The target is an NTPase from the spotted fever group, and the sequence used here may be just one domain of it.

Target sequence: MIVHNEILQQIEETLNEKRFVTVSAFAGAGKTTLAIKYGDRQTQAKKKIVRFINTDSADKVLEAYRQLAKEFTIYVIDEKEENIIRLVHERIANLNSAILFIFDNVEDHKYIEPYLNSIINILNDKVQVIITTKNNNLSDDIENIILESFSKKEAILYLKKSLKNRLTRKILINY

The starting design is a helical minibinder of 75 residues: GEERARAIVEAAATFDREDRLDLFLLAYFLPEEGEDPELLRVVVRFLRETSGSLFSTVASFAASSDNPLLKEFVQ

Folding the sequences together gives this model.
Amino acid sequence: MIVHNEILQQIEETLNEKRFVTVSAFAGAGKTTLAIKYGDRQTQAKKKIVRFINTDSADKVLEAYRQLAKEFTIYVIDEKEENIIRLVHERIANLNSAILFIFDNVEDHKYIEPYLNSIINILNDKVQVIITTKNNNLSDDIENIILESFSKKEAILYLKKSLKNRLTRKILINY
Amino acid sequence: GEERARAIVEAAATFDREDRLDLFLLAYFLPEEGEDPELLRVVVRFLRETSGSLFSTVASFAASSDNPLLKEFVQ
């Protein structure tokens, strides 16, 4: 696997210092792989609760937050968008566990801007954000880690090579 | 094929956590290259049954995805 421990450590340090980090790359396979690997390390270590947010549109982000409200037993059926965001973030800020939001593959910053603005106003370090994007100029206010891109084909080849010692060659060759 | 996917999962029983995650990532990227999605189905079920906290990470990613294969297997 193309795993850059230095980059994972840089993500961790940036989140500890600034609570927010953007990971940008021209191709999606690297940043998706990195975000999943970082999230899993936090979940495995029981350091953070990790939640990926669908960012295909503003409506999809809000739908993801309605699902978060259900998960945390917050009644939001009659609430306006700004109240849903506030109620979810207030509940989460009061948890004993840190929470990492991963806004994956953000095409337009304004889809997530109200959510980021709400998180900024939380005065503790328990709510942290990774944004992944193809846009290396998504925001001037958030530390941006620029990742060397690799294609999905390159990711597949690397993964096949990484796993070949543990799987029979016949099985992997046909995949 | 299902027989080949089953053989991969049987080998995966000896994998450590990072290698199981690599297997998921391989299975995730293969359908977009025109390959059979059966590997993804088998690997996700394997992770759900055997790999608790790793599956929790995979499930959160799956819930945010528009990939219909992933949504099929998320609890």

The site on the target takes in a helical stretch from A29 to Q44, a strand around F52, and the region from K152 to Y175, where leucines and isoleucines lie among basic side chains. The binder's second helix reaches across both helical regions, its fourth helix meets the strand, and its first lies near the end of the target chain. All structures here are computed, as is every judgment of whether a mutation strengthens, weakens or preserves binding; nothing is measured. Mutations are always in the binder, and the starting design is the first running best.

## Round 1: the first helix

With A7->L and I8->F, the binder is predicted to hold the target far more loosely. Originally A7 rests on target I171, and I8 nestles among target L167, I171 and Y175. Both replacements are larger and may crowd this hydrophobic patch, though the variant has no reliable placement on the target to confirm it. The starting design stays.

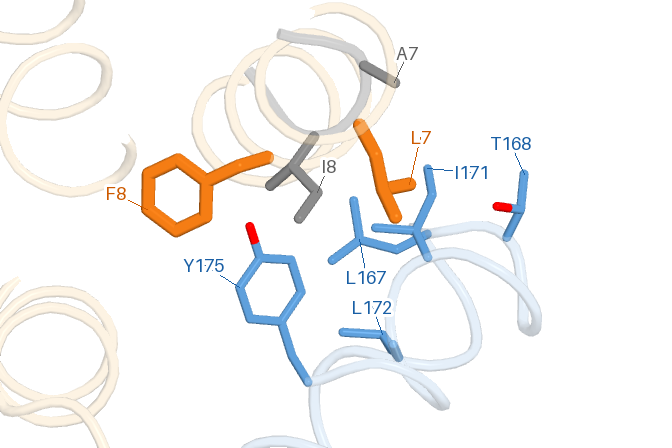
A7->L and I8->F are laid onto the earlier design's pose near target L167, I171 and Y175, with old side chains gray, new ones orange and target residues blue. Dashes in these pictures mark polar contacts in a single prediction; the description keeps to bonds found in a majority of the models.

## Round 2: positions 1, 22, 33 and 64

G1->F, D22->I, E33->D and S64->M probably impair binding severely, and are dropped. Binder D22 forms a salt bridge with target K37, which isoleucine cannot do. E33 lies against target K153 and I156, S64 sits close along target F52, I53 and N54, and G1 has no lasting contact. The lost charge pair is a plausible cause, but no trustworthy complex emerges and the mutations cannot be separated.

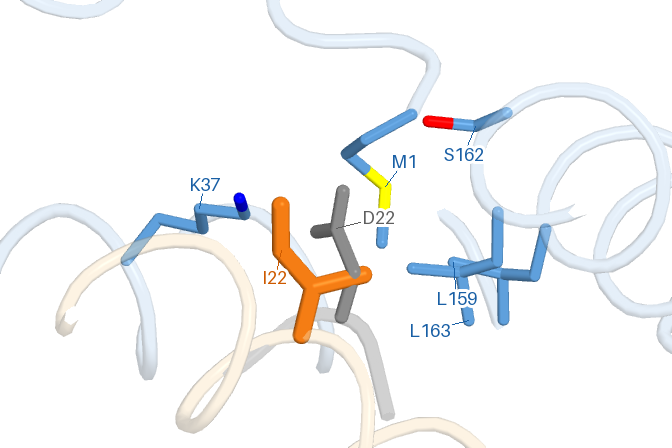
D22->I is overlaid on the earlier pose near target K37, L159 and L163.

## Round 3: positions 7 and 33

If A7->G and E33->L were made, binding would probably be compromised. Glycine removes the methyl group that meets target I171 and tends to loosen a helix, while leucine removes a negative charge beside target K153. Either could matter; the variant's position on the target is uncertain, and it is set aside.

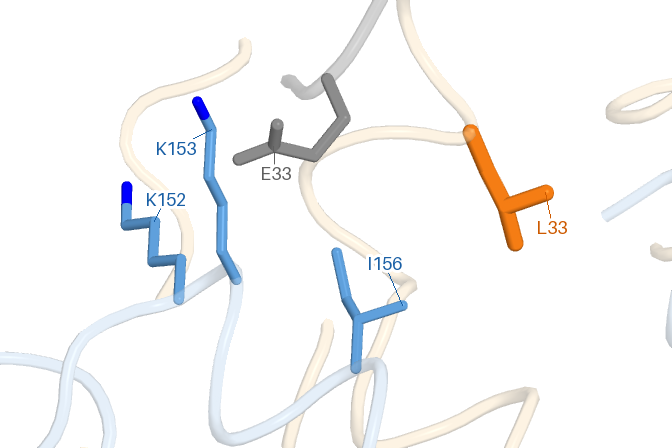
E33->L is overlaid on the earlier pose beside target K152, K153 and I156.

## Round 4: positions 25 and 61

The variant with L25->V and F61->V is likely a much looser binder than the running best. Binder L25 reaches target T33, K37 and L159, and F61 fits against target T32, I36 and F52. Valine is hydrophobic too, but shorter and less suited to helices, so it may leave both spots underfilled. No convincing complex is found, and neither mutation is kept.

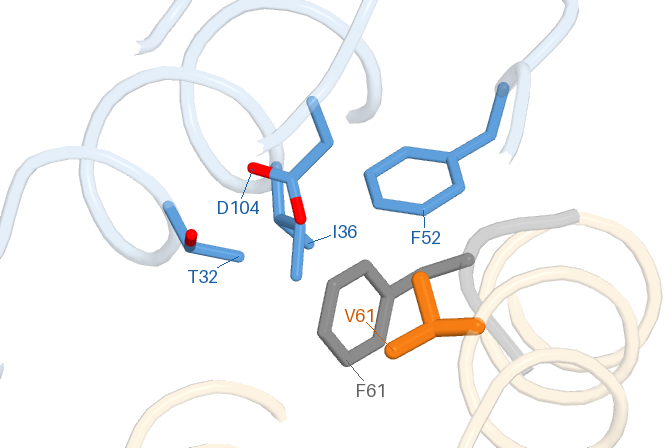
F61->V is shown with target T32, I36, F52 and D104.

## Round 5: positions 17 and 60

R17->H with S60->N is predicted to outperform the running best. Binder H17 gives up the arginine's salt bridge to target D40 but hydrogen-bonds to both D40 and Q44 while still lying against them. N60 keeps the serine's hydrogen bond to the backbone of target V50 and loses the one to F52. The compact imidazole's fit to its polar neighbours may explain the gain, although neither mutation is tested alone. Both are carried forward.

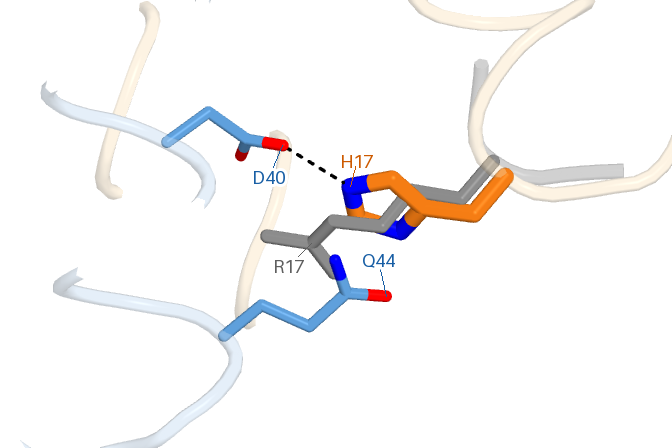
R17->H is shown with target D40 and Q44.

## Round 6: positions 15, 19, 30 and 33

Carrying F15->V, D19->Q, L30->D and E33->F, the binder is expected to bind about as well as the running best. V15 retains the contact with target L167 and adds R166. Q19 exchanges the salt bridge with target R166 for a hydrogen bond to the backbone of target S162. D30 still meets target I156 and pairs with K160, while F33 leaves target K153 and I156 for Y175. Binder L26 and F29 lose some packing as L25 gains some. These exchanges appear to cancel, and the running best is unchanged.

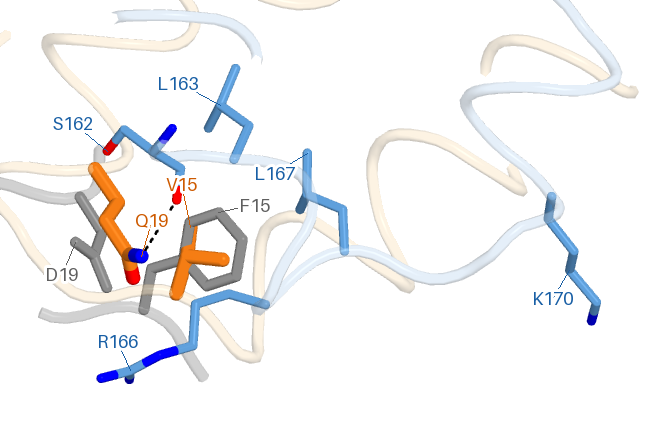
D19->Q and F15->V are shown near target S162, R166 and L167.

## Round 7: positions 14, 30, 32 and 60

T14->A, L30->F, E32->R and N60->L probably weaken binding greatly, so none is adopted. Arginine puts a positive charge where binder E32 pairs with target K152, and a leucine side chain cannot reproduce N60's hydrogen bond to target V50. Phenylalanine adds bulk by target I156, whereas T14 only grazes target K170. Several causes are thus possible, with no dependable structure to decide among them.

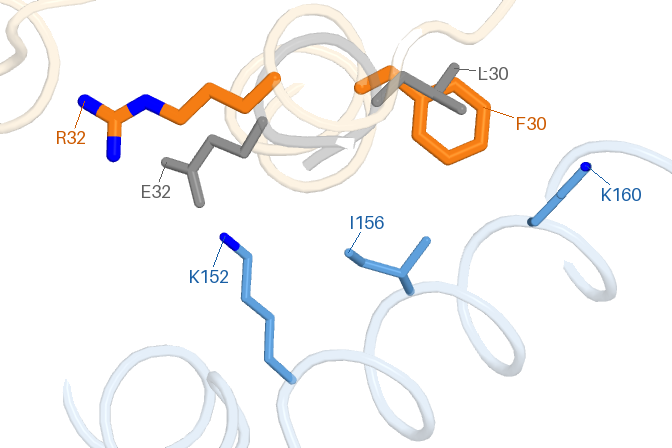
L30->F and E32->R are shown with target K152, I156 and K160.

## Round 8: positions 21, 22, 26 and 57

Making L21->I, D22->W, L26->E and T57->N would probably cost much of the binding, and the set is discarded. Binder L26 lies among target I156, L159, K160 and L163, largely greasy surroundings for a carboxylate. Tryptophan forfeits D22's salt bridge to target K37. The other mutations reshape L21, against target K37 and D40, and T57, which hydrogen-bonds to D40. The variant cannot be placed with confidence, so these explanations remain inferences.

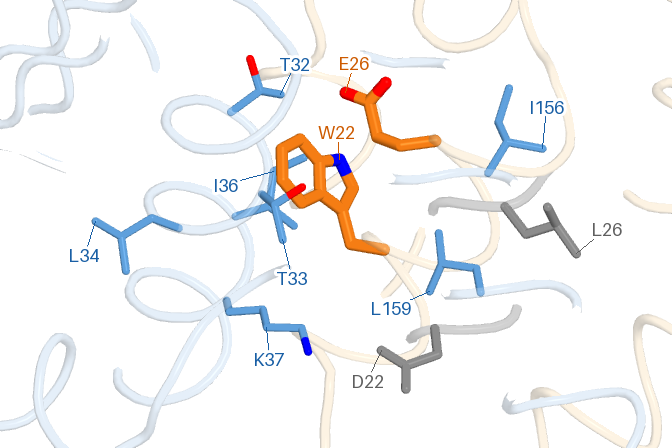
L26->E and D22->W are overlaid on the earlier pose near target I36, K37, I156 and L159.

## Round 9: positions 14 and 64

T14->W with S64->W likely leaves the binder far weaker than the running best, which stands. T14 merely brushes target K170, but S64 lies close enough to the target strand for its backbone to hydrogen-bond to N54. An indole may not fit there, in keeping with the result for the variant containing M64. Neither variant isolates this position or yields a credible complex.

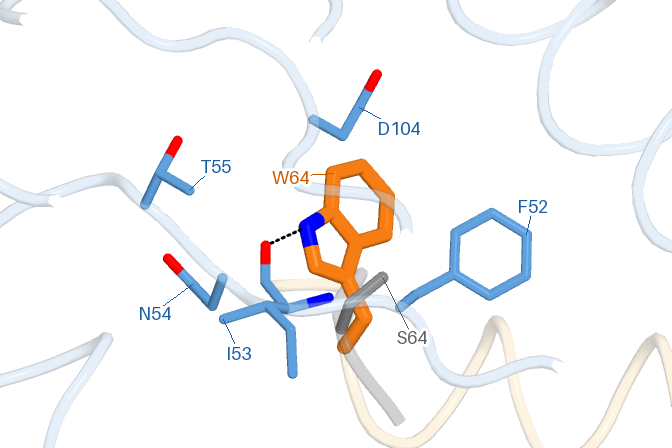
S64->W is shown with target F52, I53, N54 and D104.

## Round 10: positions 30 and 57

L30->F with T57->S is predicted to fall far below the running best and is not retained. Serine keeps the hydroxyl with which T57 bonds to target D40, but lacks its methyl group. Phenylalanine, also present in round 7, may be too bulky beside target I156, where the smaller aspartate was accommodated. The binding mode is unresolved, so either mutation could be responsible.

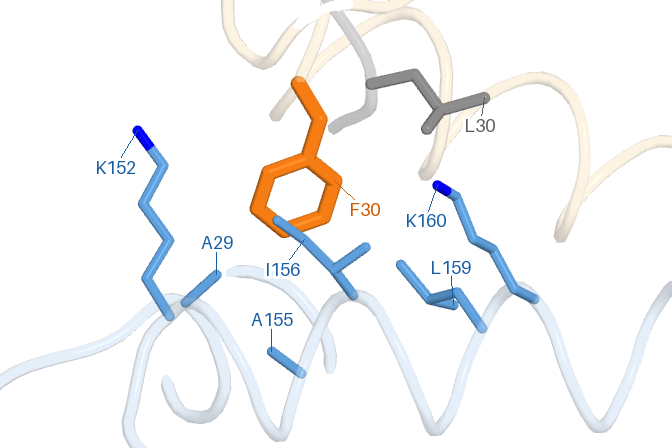
L30->F is shown near target K152, I156, L159 and K160.

## Round 11: positions 14, 16, 63 and 70

With T14->S, D16->T, A63->Q and L70->F, the binder is predicted to bind more tightly. The mutated residues hardly engage the target: S14 loses the faint touch on target K170, Q63 just reaches target F52 and N54, and positions 16 and 70 stay clear. Binder S64 trades its contacts with target N54 for a hydrogen bond to D104, and F29 slips off target K152. The contacts do not clearly explain the gain, which may be indirect. This variant becomes the running best.

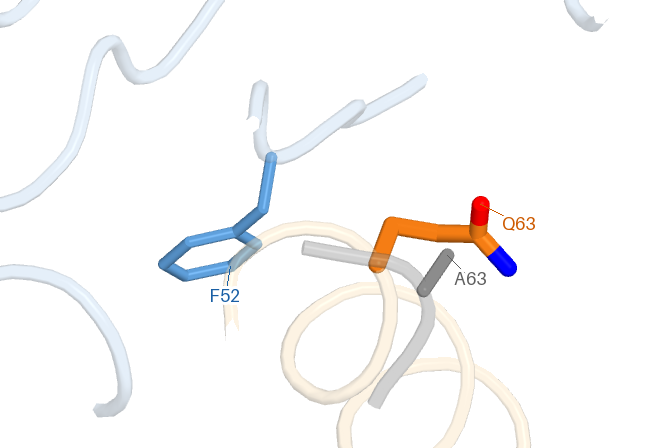
A63->Q is shown with target F52.

## Round 12: positions 25 and 39

L25->M and L39->I probably reduce binding sharply, and both are left behind. In the running best, L25 touches target I36 or L159, depending on the model, and L39 skims target Y175. Both swaps preserve hydrophobicity but alter shape, which could disturb the interface or the binder's own packing. With no reliable complex, the size of the loss is unexplained.

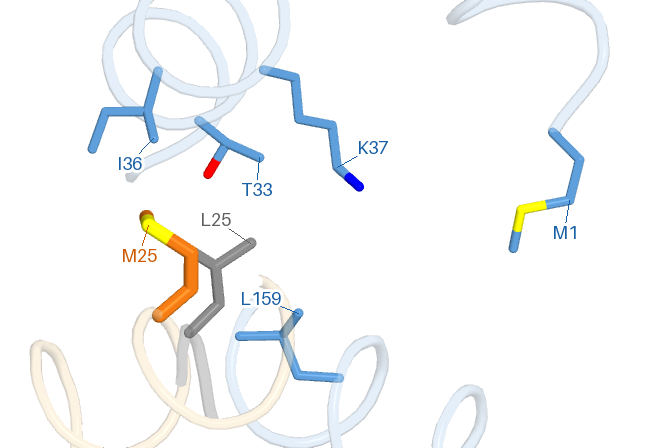
L25->M is shown among target T33, I36, K37 and L159.

## Round 13: positions 31 and 68

If P31->S and P68->E were made, binding would probably improve. Neither position makes lasting contact with the target, before or after. Binder F29 regains target K152, while E33 loses target I156. Both prolines sit in helices, so replacing them may ease the binder's backbone, though the contacts do not establish this. The pair is carried forward.

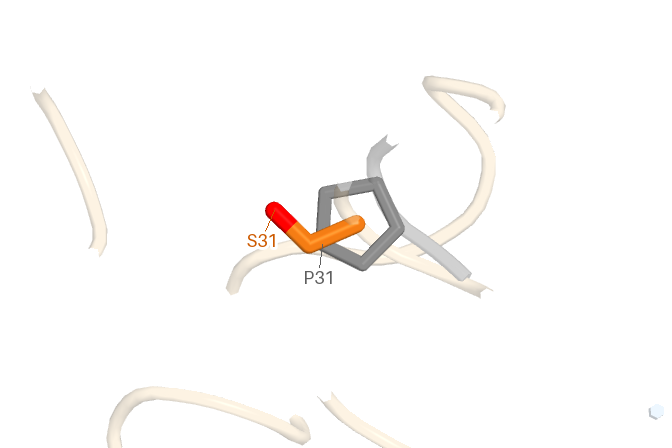
P31->S is shown with no target residue close enough to be drawn.

## Round 14: positions 54 and 61

The variant with L54->E and F61->E is likely far looser than the running best, and is rejected. Binder L54 lightly touches target D40, which a glutamate could repel. E61 substitutes a charge for the ring against target T32, I36 and F52. No well-defined complex results, but together with the valine variant this suggests that the patch prefers a large nonpolar partner.

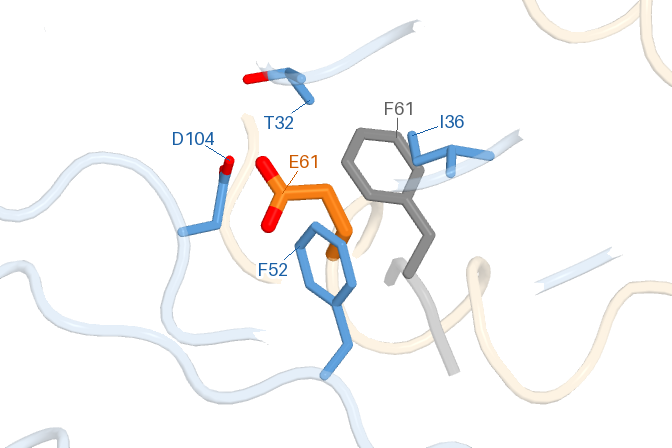
F61->E is shown with target T32, I36, F52 and D104.

## Round 15: positions 18 and 25

E18->D with L25->K is expected to trail the running best by a wide margin. Where E18 had no stable contact, D18 pairs with target K37 but also approaches the like-charged D40, and binder D22 loses its own bridge to K37. K25 keeps the leucine's contact with target I36 and adds T33 and L159, bringing a charge into largely nonpolar surroundings. The added contacts apparently fail to offset poorly placed charges. The running best remains.

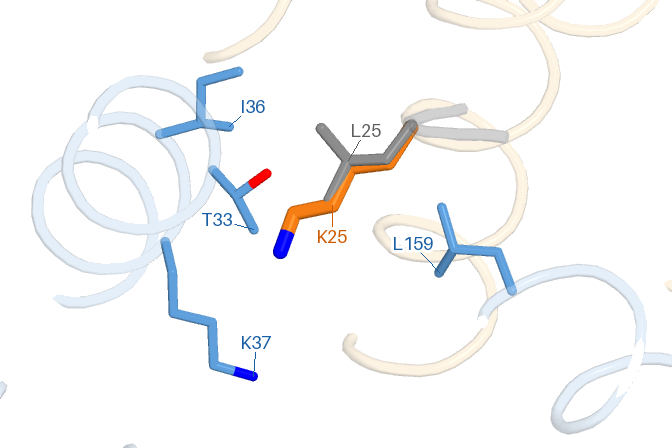
L25->K is shown among target T33, I36, K37 and L159.

## Round 16: positions 3, 21, 26 and 36

With E3->M, L21->F, L26->F and D36->N, the binder is predicted to bind more loosely. Both rings keep the leucines' partners, F21 adding target I36 and F26 adding target L163, and position 3 stays out of contact. However, N36 loses the aspartate's hydrogen bond and packing with target Y175, binder D22 switches from target K37 to R166, and binder I8 leaves target I171. The larger rings may shift the binder at the expense of existing interactions. These mutations are not kept.

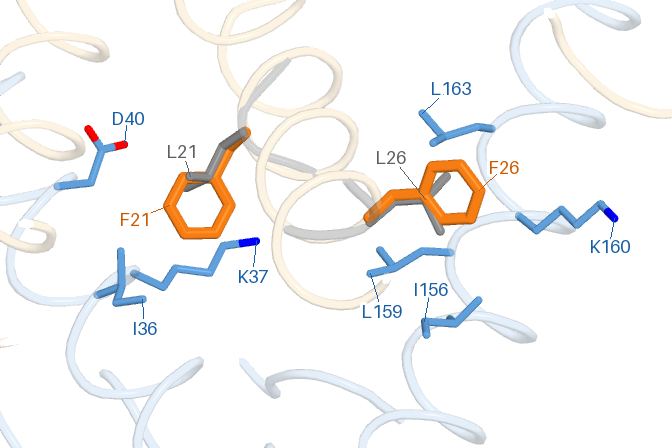
L26->F and L21->F are shown with target I36, K37, D40, I156, L159 and L163.

## The resulting design

The best design overall comes from round 13 and carries T14->S, D16->T, R17->H, P31->S, S60->N, A63->Q, P68->E and L70->F. It is predicted to bind far better than the starting design, with a confidently modelled interface.

Final sequence: GEERARAIVEAAASFTHEDRLDLFLLAYFLSEEGEDPELLRVVVRFLRETSGSLFSTVANFAQSSDNELFKEFVQ

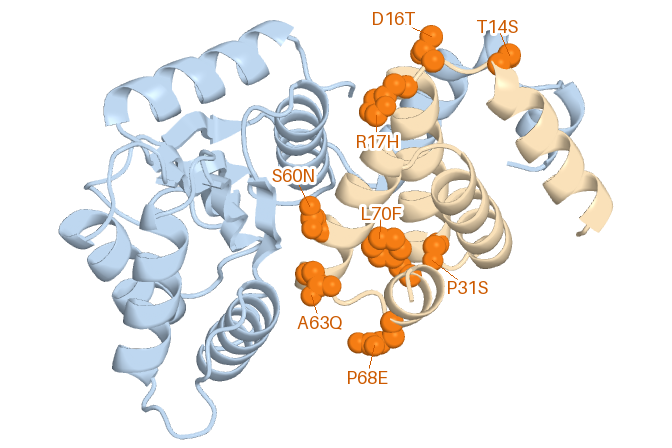
The final complex is shown with the target pale blue, the binder pale orange and side chains that differ from the start as orange spheres.

## What the target wants

Because mutations come in groups, preferences at single positions are inferred. The predictions favor a closely fitted hydrophobic centre: leucines at binder positions 21, 25, 26 and 30, F29 against target A29, A155 and I156, and F61 against target T32, I36 and F52. Around it, they favor acidic residues at binder positions 22 and 32 for target K37 and K152, histidine at 17 and threonine at 57 for target D40, and asparagine at 60 and a small serine at 64 along the target strand.

They disfavor charges at binder positions 25, 26 and 61, even modest reshaping of L25, extra bulk at 7, 8, 30 and 64, and loss of the D22 bridge to target K37. Positions 15, 19 and 33 appear more adaptable. The predicted gains come from adjusting polar contacts and residues at or beyond the rim, including the helical prolines, while the hydrophobic centre stays intact.